The target was succinate dehydrogenase from Alphaproteobacteria, possibly a single domain of it.

Target sequence: MPVSRTKSLLAIATLALSGCVAGESMMQETTRSLARTAVNGAANHYLPGVNVSPYTDCVINNAQTGELMQLAQYASAGANGATQAWPVVRTIASRPEATQCLIQSLSATDLLKVGGASL

Starting minibinder sequence: SAVLRRLRSYYNFLAQIFRRLRRRWRRSGGEGEEAEESERLMREVRRAMRPFRREMREARAAERAAAA

Structure prediction before any mutation:
Amino acid sequence: MPVSRTKSLLAIATLALSGCVAGESMMQETTRSLARTAVNGAANHYLPGVNVSPYTDCVINNAQTGELMQLAQYASAGANGATQAWPVVRTIASRPEATQCLIQSLSATDLLKVGGASL
Amino acid sequence: SAVLRRLRSYYNFLAQIFRRLRRRWRRSGGEGEEAEESERLMREVRRAMRPFRREMREARAAERAAAA
């Protein structure tokens, strides 16, 4: 008798927790993946020769949720997406924590190139 | 429900991205670097949309069960 009640309570609690946490985690991971594509495209276009992977990581890790959603939409625009994404990327990269990330993650040569592109 | 509305809103956001990618794929003629990139992203978005469709179905069923 208590076994049947215990199974029902566990099932309800598990369902509720799984639905909320899984949905938010999937949204965050999917959005970051698409946004990363847009930032890489913009960085490859405006920062030729720079190692874009650490640059992109610094931008994505310091972006607000709304900015990630905006960048994710630009991932679908191809070459035009780079032009649309660049102002958003520059805004994020100019933040103190993002700039600090770039200084720690990029070579001196790459930092000069980034600074020239209006870091 | 707030949960169902949030899931549906995000699903529609992904669907919009998918439709833009499909249009770009069509314009590319289905060949070349742009077509390959569009195809890759379309697979990623379609893969991501599937579990959200499932979650929405389950959320609706749970709401019906609670109302009964």

All structures and binding effects described here were inferred by computation, not observed in experiments.

## Variant 1

The binder mutations Gln16→Ala/Arg20→Glu/Glu37→Arg replaced residues that grazed target Gln73, lay against Ser76 and brushed Thr37, respectively. When modeled, they appeared to impair binding severely, and no reliable complex emerged. The two charge reversals may have disturbed the binder's electrostatics, although neither was isolated.

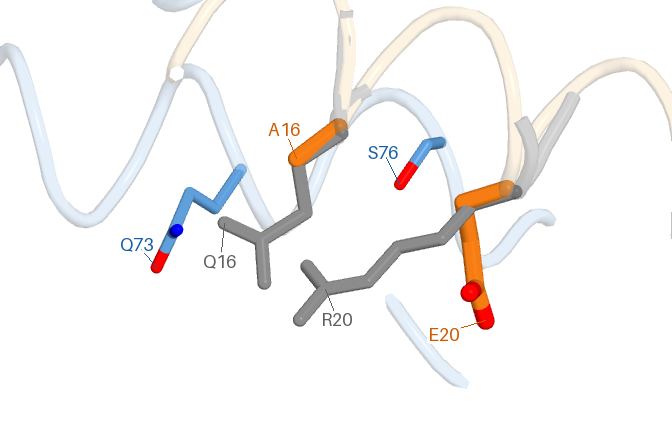
Arg20→Glu/Gln16→Ala overlaid on the earlier pose near target Gln73 and Ser76, with old side chains gray, new ones orange and target residues blue. Each close-up shows one of several predicted models, with close polar atoms joined by dashes; the text follows the consensus of the predictions, so the two can differ.

## Variant 2

Binder Leu7 rested on target Met27, Gln16 skimmed Gln73, and Glu44 hydrogen-bonded to Ser33. Once Leu7→Val/Gln16→His/Glu44→Asn was made, the predicted interaction was greatly undermined, leaving the binder's placement uncertain. Valine and asparagine are shorter than the residues they replaced and may have fallen short of their partners.

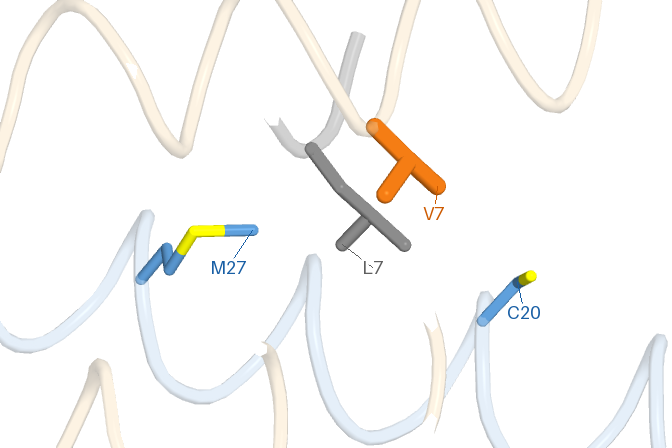
Leu7→Val beside target Cys20 and Met27.

## Variant 3

Ile17→Val/Leu41→Asn/Phe52→Asn altered the binder's contacts with target Gln73, Thr37 and the Met26–Met27 pair, respectively. With these mutations, computed binding weakened sharply, and no dependable pose was found. Nonpolar surface was removed from both binder helices at once, and asparagine was probably a poor partner for the methionines.

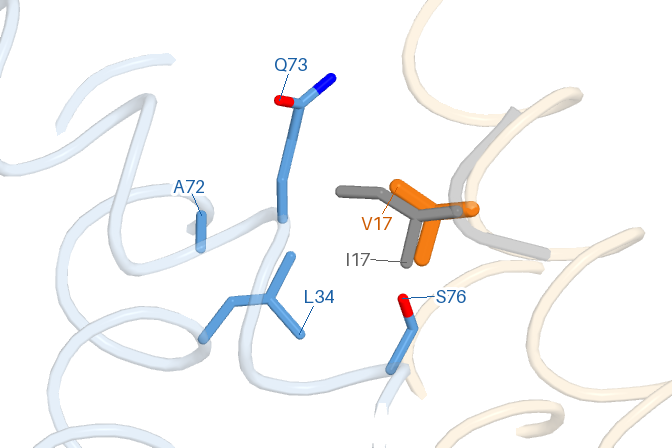
Ile17→Val overlaid on the earlier pose, with target Leu34, Ala72, Gln73 and Ser76.

## Variant 4

Binding was next assessed for Leu7→Phe/Arg24→Lys, where the binder's leucine had touched target Met27 and its arginine the loop residues Ala77 and Gly78. The variant was predicted to bind far less strongly than the running best and could not be placed with confidence. Lysine preserved the charge, so the ring's bulk or the loss of arginine's broad guanidinium group may have mattered more.

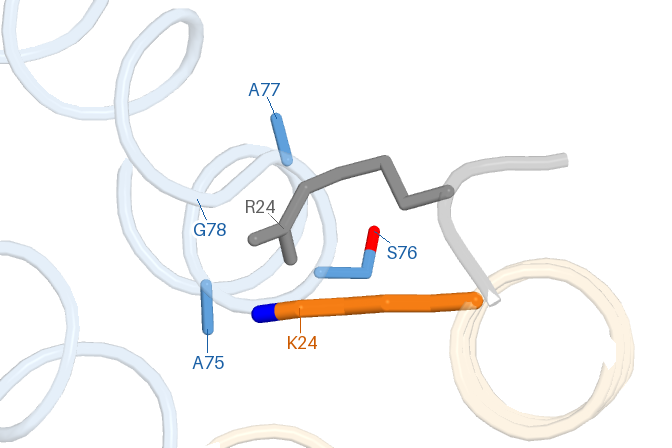
Arg24→Lys beside target Ala75, Ser76, Ala77 and Gly78.

## Variant 5

Arg6→Trp/Ala48→Gly replaced a binder arginine that formed a salt bridge with target Glu24 and touched Met27, together with an alanine that sat against Thr30. In the model, the pair appeared to impair binding greatly, yielding no credible complex. Tryptophan cannot form the salt bridge, and glycine tends to destabilize helices, so either could have contributed.

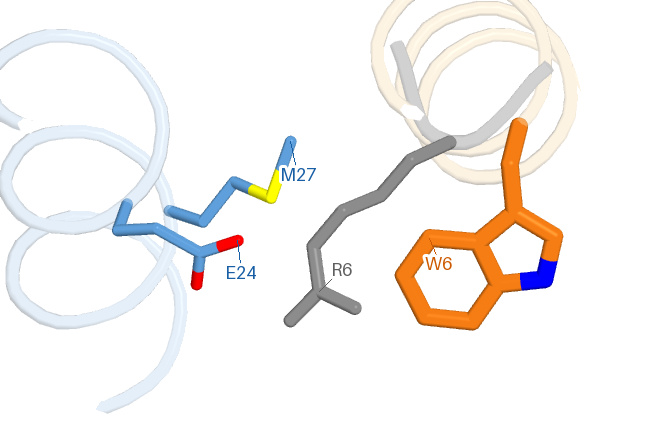
Arg6→Trp overlaid on the earlier pose near target Glu24 and Met27.

## Variant 6

Binder Leu14 contacted target Thr30, Arg40 grazed Thr37, and Phe52 covered Met26 and Met27. Once Leu14→Phe/Arg40→Tyr/Phe52→Tyr was made, the modeled interaction was undermined.

Phe14 reached target Met27, Thr30 and Leu34, while Tyr40 only brushed Ser33. Tyr52 kept Met27 and hydrogen-bonded to the Gly23 backbone but gave up Met26. Elsewhere, binder Ile17 gained target Ala72, but Arg6 lost Met27 and Tyr10 lost Met69. The reduced packing against methionines may have outweighed the gains.

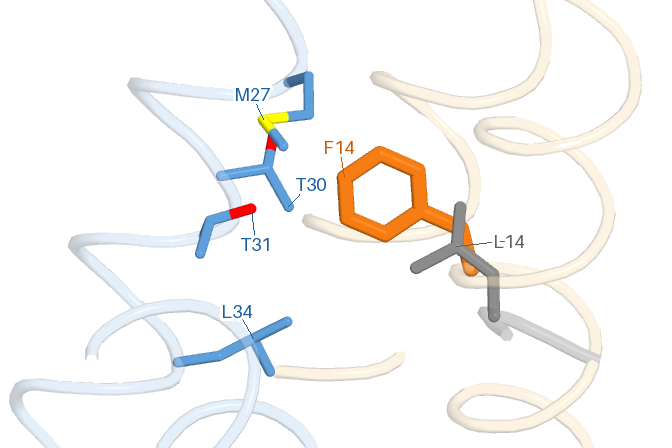
Leu14→Phe among target Met27, Thr30, Thr31 and Leu34.

## Variant 7

Tyr10→Val/Pro51→Leu/Glu55→Leu replaced two binder residues touching target Met26, as well as a tyrosine that packed against Met27 and Met69 and hydrogen-bonded to Thr31 and the Met27 backbone. With these mutations, predicted binding weakened drastically, and the pose became unreliable. Valine offered neither the ring nor the hydroxyl of Tyr10, a plausible cause.

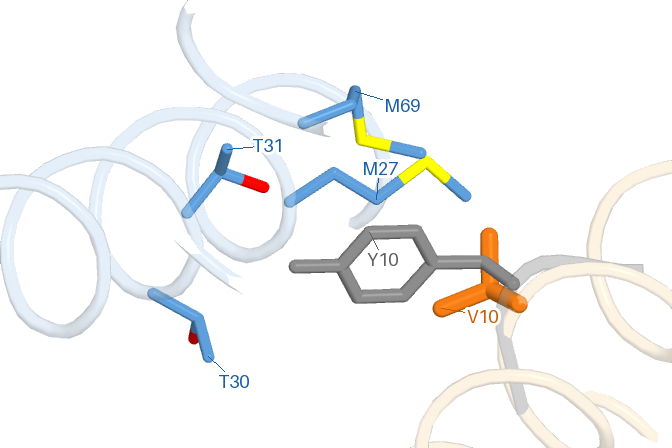
Tyr10→Val overlaid on the earlier pose, with target Met27, Thr30, Thr31 and Met69.

## Variant 8

The Arg6→Val/Leu7→Phe variant changed two binder neighbors of target Met27, the first also paired with Glu24. It was expected to bind much less strongly than the running best and had no trustworthy pose. Removal of Arg6 and introduction of Phe7 had each accompanied an earlier loss, so either remained a possible cause.

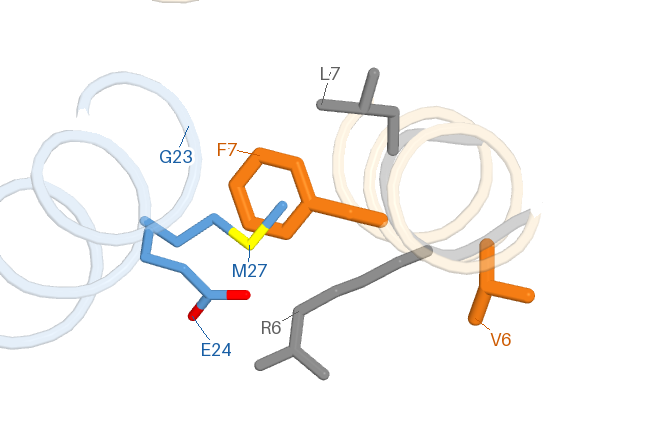
Arg6→Val/Leu7→Phe overlaid on the earlier pose near target Gly23, Glu24 and Met27.

## Variant 9

Binder Leu14 and Ala48 both met target Thr30, and Leu41 rested on Thr37. Modeling Leu14→Met/Leu41→His/Ala48→Glu suggested heavily impaired binding, with no convincing arrangement of the chains. Histidine and glutamate brought polar groups into packing positions, where burying them would probably have been costly.

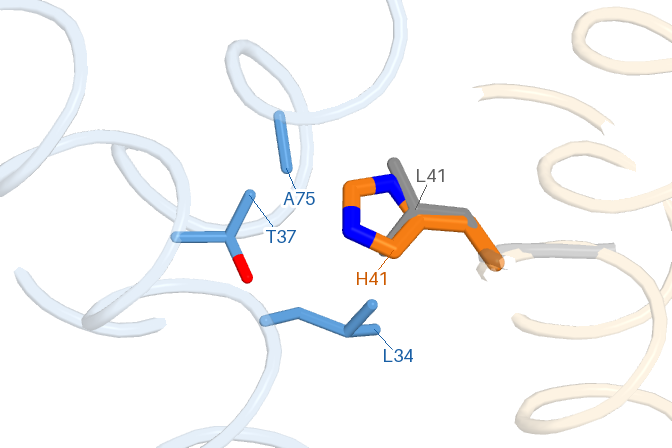
Leu41→His overlaid on the earlier pose near target Leu34, Thr37 and Ala75.

## Variant 10

Binder Arg24 lay against target Ala77 and Gly78, Ser28 had no stable partner, and Pro51 touched Met26. Once Arg24→Gln/Ser28→Asn/Pro51→Phe was made, the predicted interaction was strengthened, and this variant became the running best.

Phe51 spread over target Ala22, Gly23 and Met26, whereas Gln24 only skimmed the loop and Asn28 made no lasting contact. The pose shifted: binder Tyr10 gained packing and a hydrogen bond with target Glu24 but lost Met69, Phe13 exchanged Ala72 for Met27, and Arg6 left Met27. A ring can lie flat where alanine and glycine leave a helix exposed, and removing proline may have steadied the binder's second helix, although neither effect was isolated.

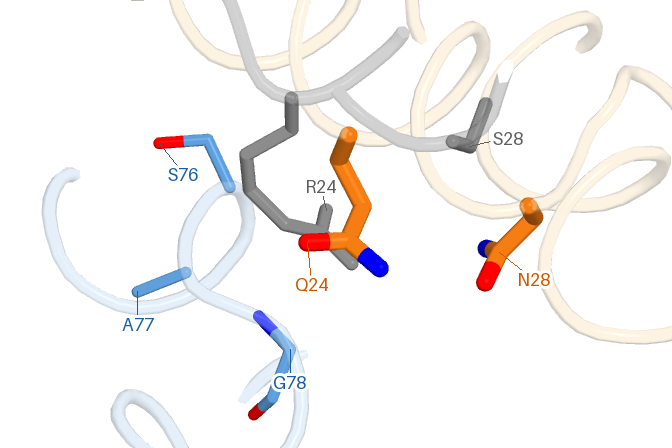
Arg24→Gln/Ser28→Asn near target Ser76, Ala77 and Gly78.

## Variant 11

Phe51→Tyr/Phe52→Leu changed adjacent binder rings that both touched target Gly23 and Met26, with Phe51 also reaching Ala22 and Phe52 reaching Met27. With this pair, computed binding weakened. Tyr51 lost Gly23, Leu52 made no consistent contact, and binder Tyr10 parted from target Glu24. Leucine was apparently too small to replace the ring.

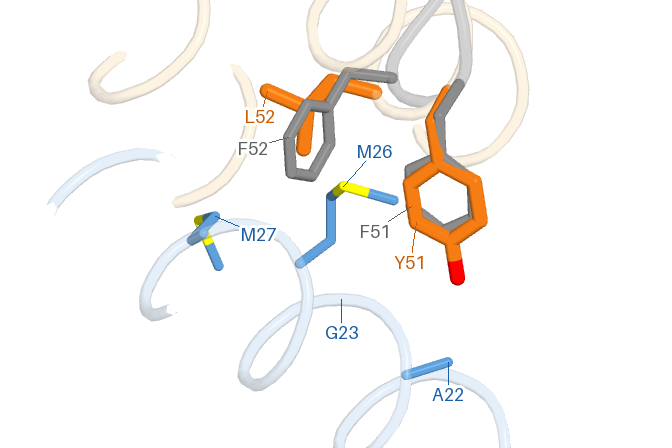
Phe51→Tyr/Phe52→Leu facing target Ala22, Gly23, Met26 and Met27.

## Variant 12

Binding was assessed for Arg20→Leu/Leu21→Arg/Phe52→Ile, which replaced two binder residues on target Ser76 and the ring over Gly23, Met26 and Met27. The variant was predicted to bind far less strongly than the running best, and its position was unresolved. Isoleucine may have lacked the necessary reach, and moving the charge beside the loop could have added to the loss.

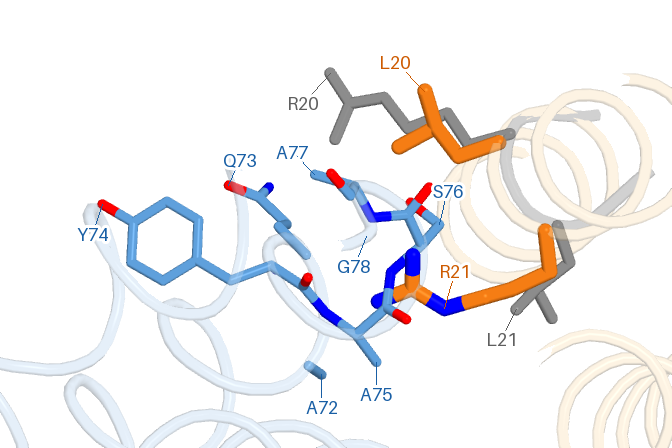
Leu21→Arg/Arg20→Leu overlaid on the earlier pose along target Ala72 to Gly78.

## Variant 13

In the running best, binder Ala48 touched target Met26, and Phe51 covered Ala22, Gly23 and Met26. When modeled, Ala48→Lys/Phe51→Tyr appeared to impair binding.

Lys48 reached target Met26 and Thr30, but Tyr51 retained only Met26. Binder Phe13, Ile17 and Gln24 gained contacts with target Ala72, Gln73 and Ser76, respectively, while Tyr10 lost its hydrogen bond to Glu24 and Glu37 left Thr37. Both Tyr51 variants had lost Gly23, suggesting that the hydroxyl kept the ring from settling there.

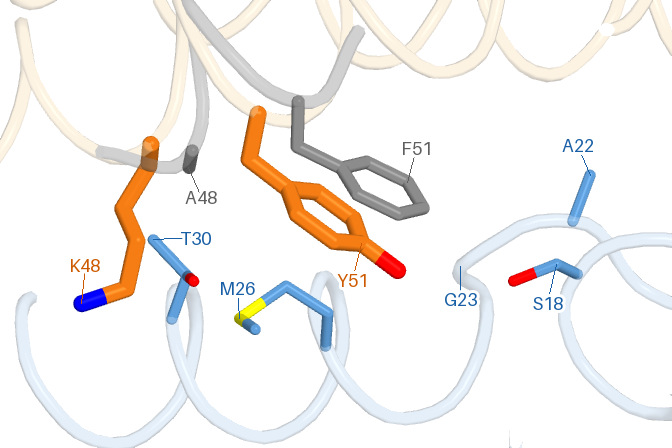
Phe51→Tyr/Ala48→Lys with target Ser18, Ala22, Gly23, Met26 and Thr30.

## Variant 14

Binder Leu14 and Ala48 lay against target Met27 and Met26, respectively. Once Leu14→Asn/Ala48→Asp was made, the computed interaction was severely undermined, and no well-defined complex remained. Both replacements are polar and relatively poor helix formers, which probably suited neither the methionines nor the binder's fold.

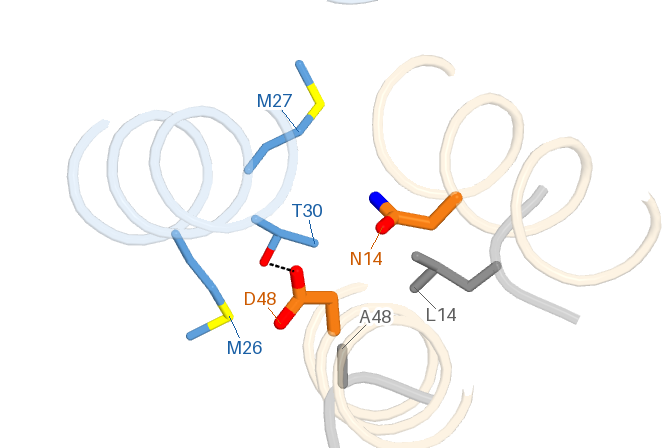
Ala48→Asp/Leu14→Asn beside target Met26, Met27 and Thr30.

## Variant 15

Phe13→Tyr/Leu21→Met/Ala48→Leu affected the binder ring touching target Met27, Met69 and Gln73, the leucine on Ser76 and the alanine on Met26. With these mutations, modeled binding weakened greatly, and the docking was uncertain. An added hydroxyl or a larger residue at position 48 may have crowded the interface, but no contacts were available to tell.

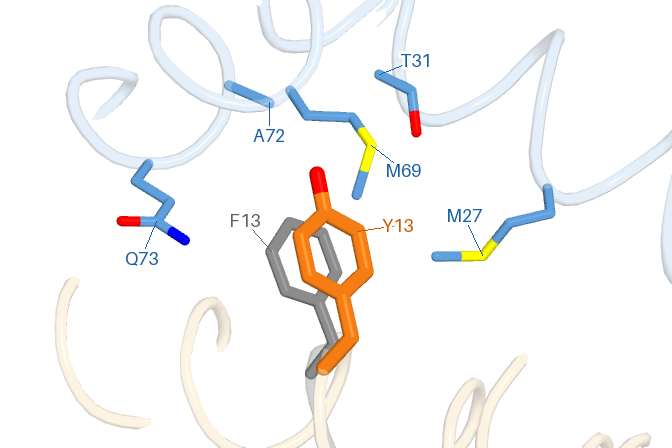
Phe13→Tyr among target Met27, Thr31, Met69, Ala72 and Gln73.

## Variant 16

The Glu44→Gln/Phe51→Trp variant altered the binder's hydrogen-bond partner for target Ser33 and its ring on Ala22, Gly23 and Met26. It was expected to bind much less strongly than the running best and lacked a reliable pose. Tryptophan may have been too large for this patch, and neutral glutamine is generally a weaker acceptor than glutamate.

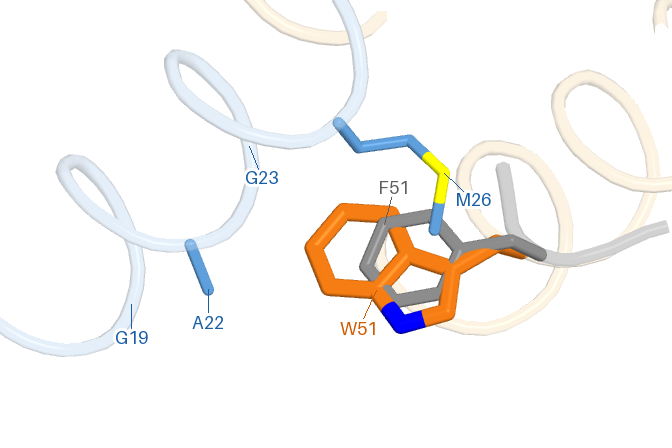
Phe51→Trp near target Gly19, Ala22, Gly23 and Met26.

## Variant 17

Binder Leu41 contacted target Leu34 and Thr37, while Phe52 lay on Gly23, Met26 and Met27. In the model, Leu41→Phe/Phe52→Thr appeared to impair binding profoundly, leaving no credible placement. Threonine probably left the methionines uncovered, and the bulkier Phe41 may have fitted poorly.

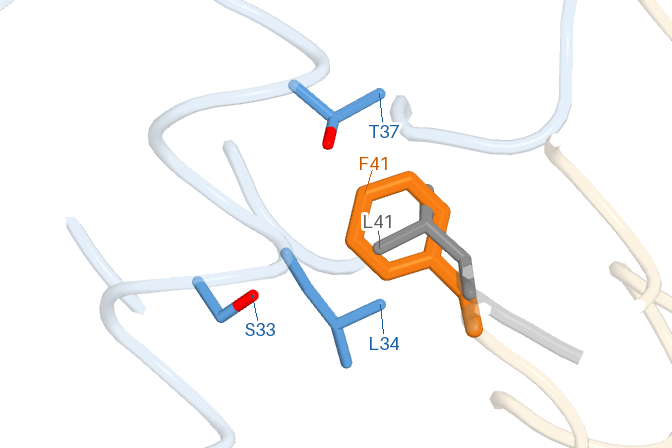
Leu41→Phe beside target Ser33, Leu34 and Thr37.

## Variant 18

Binder Val3 grazed target Cys20, and Leu14 touched Met27. Once Val3→Glu/Leu14→Phe was made, the predicted interaction was strengthened, and both mutations entered the running best.

Glu3 had no steady partner, whereas Phe14 spanned target Met27, Thr30 and Leu34, making fuller packing the likelier explanation. Phe14 had made the same contacts in variant 6, whose loss may therefore have reflected its accompanying tyrosines or the earlier pose.

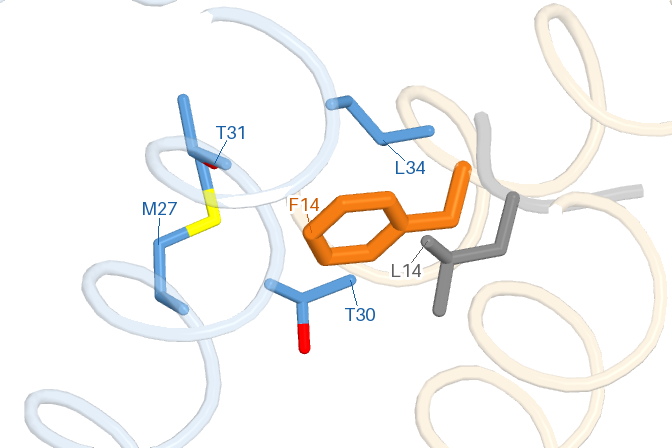
Leu14→Phe with target Met27, Thr30, Thr31 and Leu34.

## Variant 19

Ser38→Asp/Val45→Ala replaced a binder serine with no regular target contact and a valine resting on target Leu34. With this pair, computed binding improved, and the variant became the running best.

Asp38 hydrogen-bonded to the backbone of target Ala77, and Ala45 made no persistent contact. Binder Leu41 gained target Ser76, while Ala48 lost Met26. The carboxylate probably secured the loop through an exposed backbone amide, although the smaller alanine may also have let the helix settle.

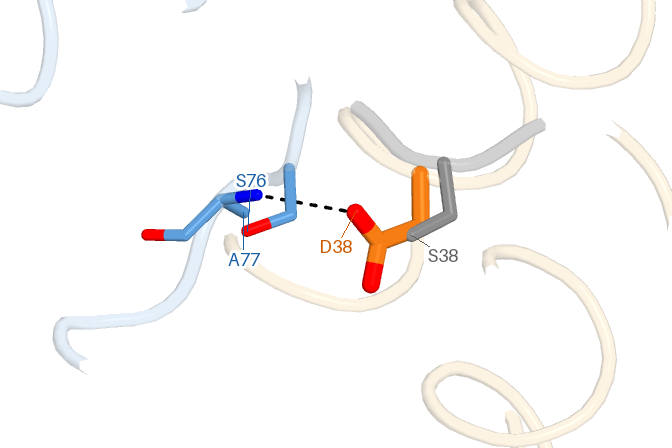
Ser38→Asp near target Ser76 and Ala77.

## The resulting design

Variant 19 was the best overall, with a confidently modeled interface and far better predicted binding than the start. It carried Val3→Glu/Leu14→Phe/Arg24→Gln/Ser28→Asn/Ser38→Asp/Val45→Ala/Pro51→Phe.

Final sequence: SAELRRLRSYYNFFAQIFRRLRRQWRRNGGEGEEAEEDERLMREARRAMRFFRREMREARAAERAAAA

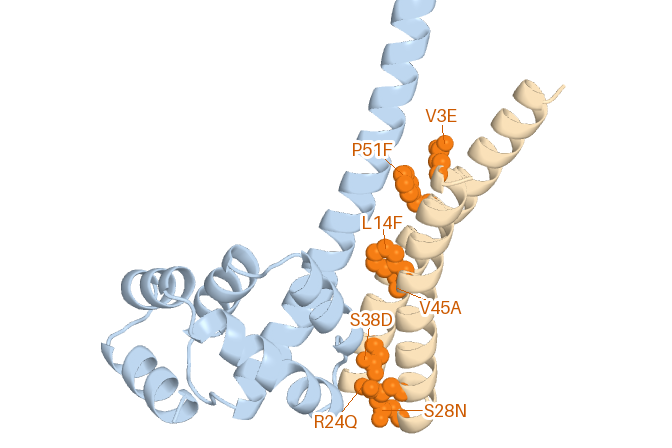
The final complex, with the target pale blue, the binder pale orange and side chains differing from the start as orange spheres.

The predictions favored aromatic coverage of the target helix from Ala22 to Leu34. Binder Phe51 and Phe52 shared target Gly23 and Met26, while Tyr10, Phe13, Phe14 and Phe52 surrounded Met27. Smaller nonpolar residues completed the surface, with binder Ile17 on target Leu34, Ala72 and Gln73, Leu21 on Ser76, Leu41 on Thr37, Ala75 and Ser76, and Ala48 on Thr30.

Around this core, the models favored matched polar partners: binder Arg6 and Tyr10 for target Glu24, Glu44 for Ser33, Arg20 for Gln84, and Asp38 for the Ala77 backbone.

Because mutations always came in groups, the cautions applied to single positions only tentatively. The predictions disfavored replacing binder Phe52, Leu41, Ala48, Leu7, Arg6, Arg20 or Glu44, placing tyrosine or tryptophan at position 51, and putting polar side chains against the target's methionines.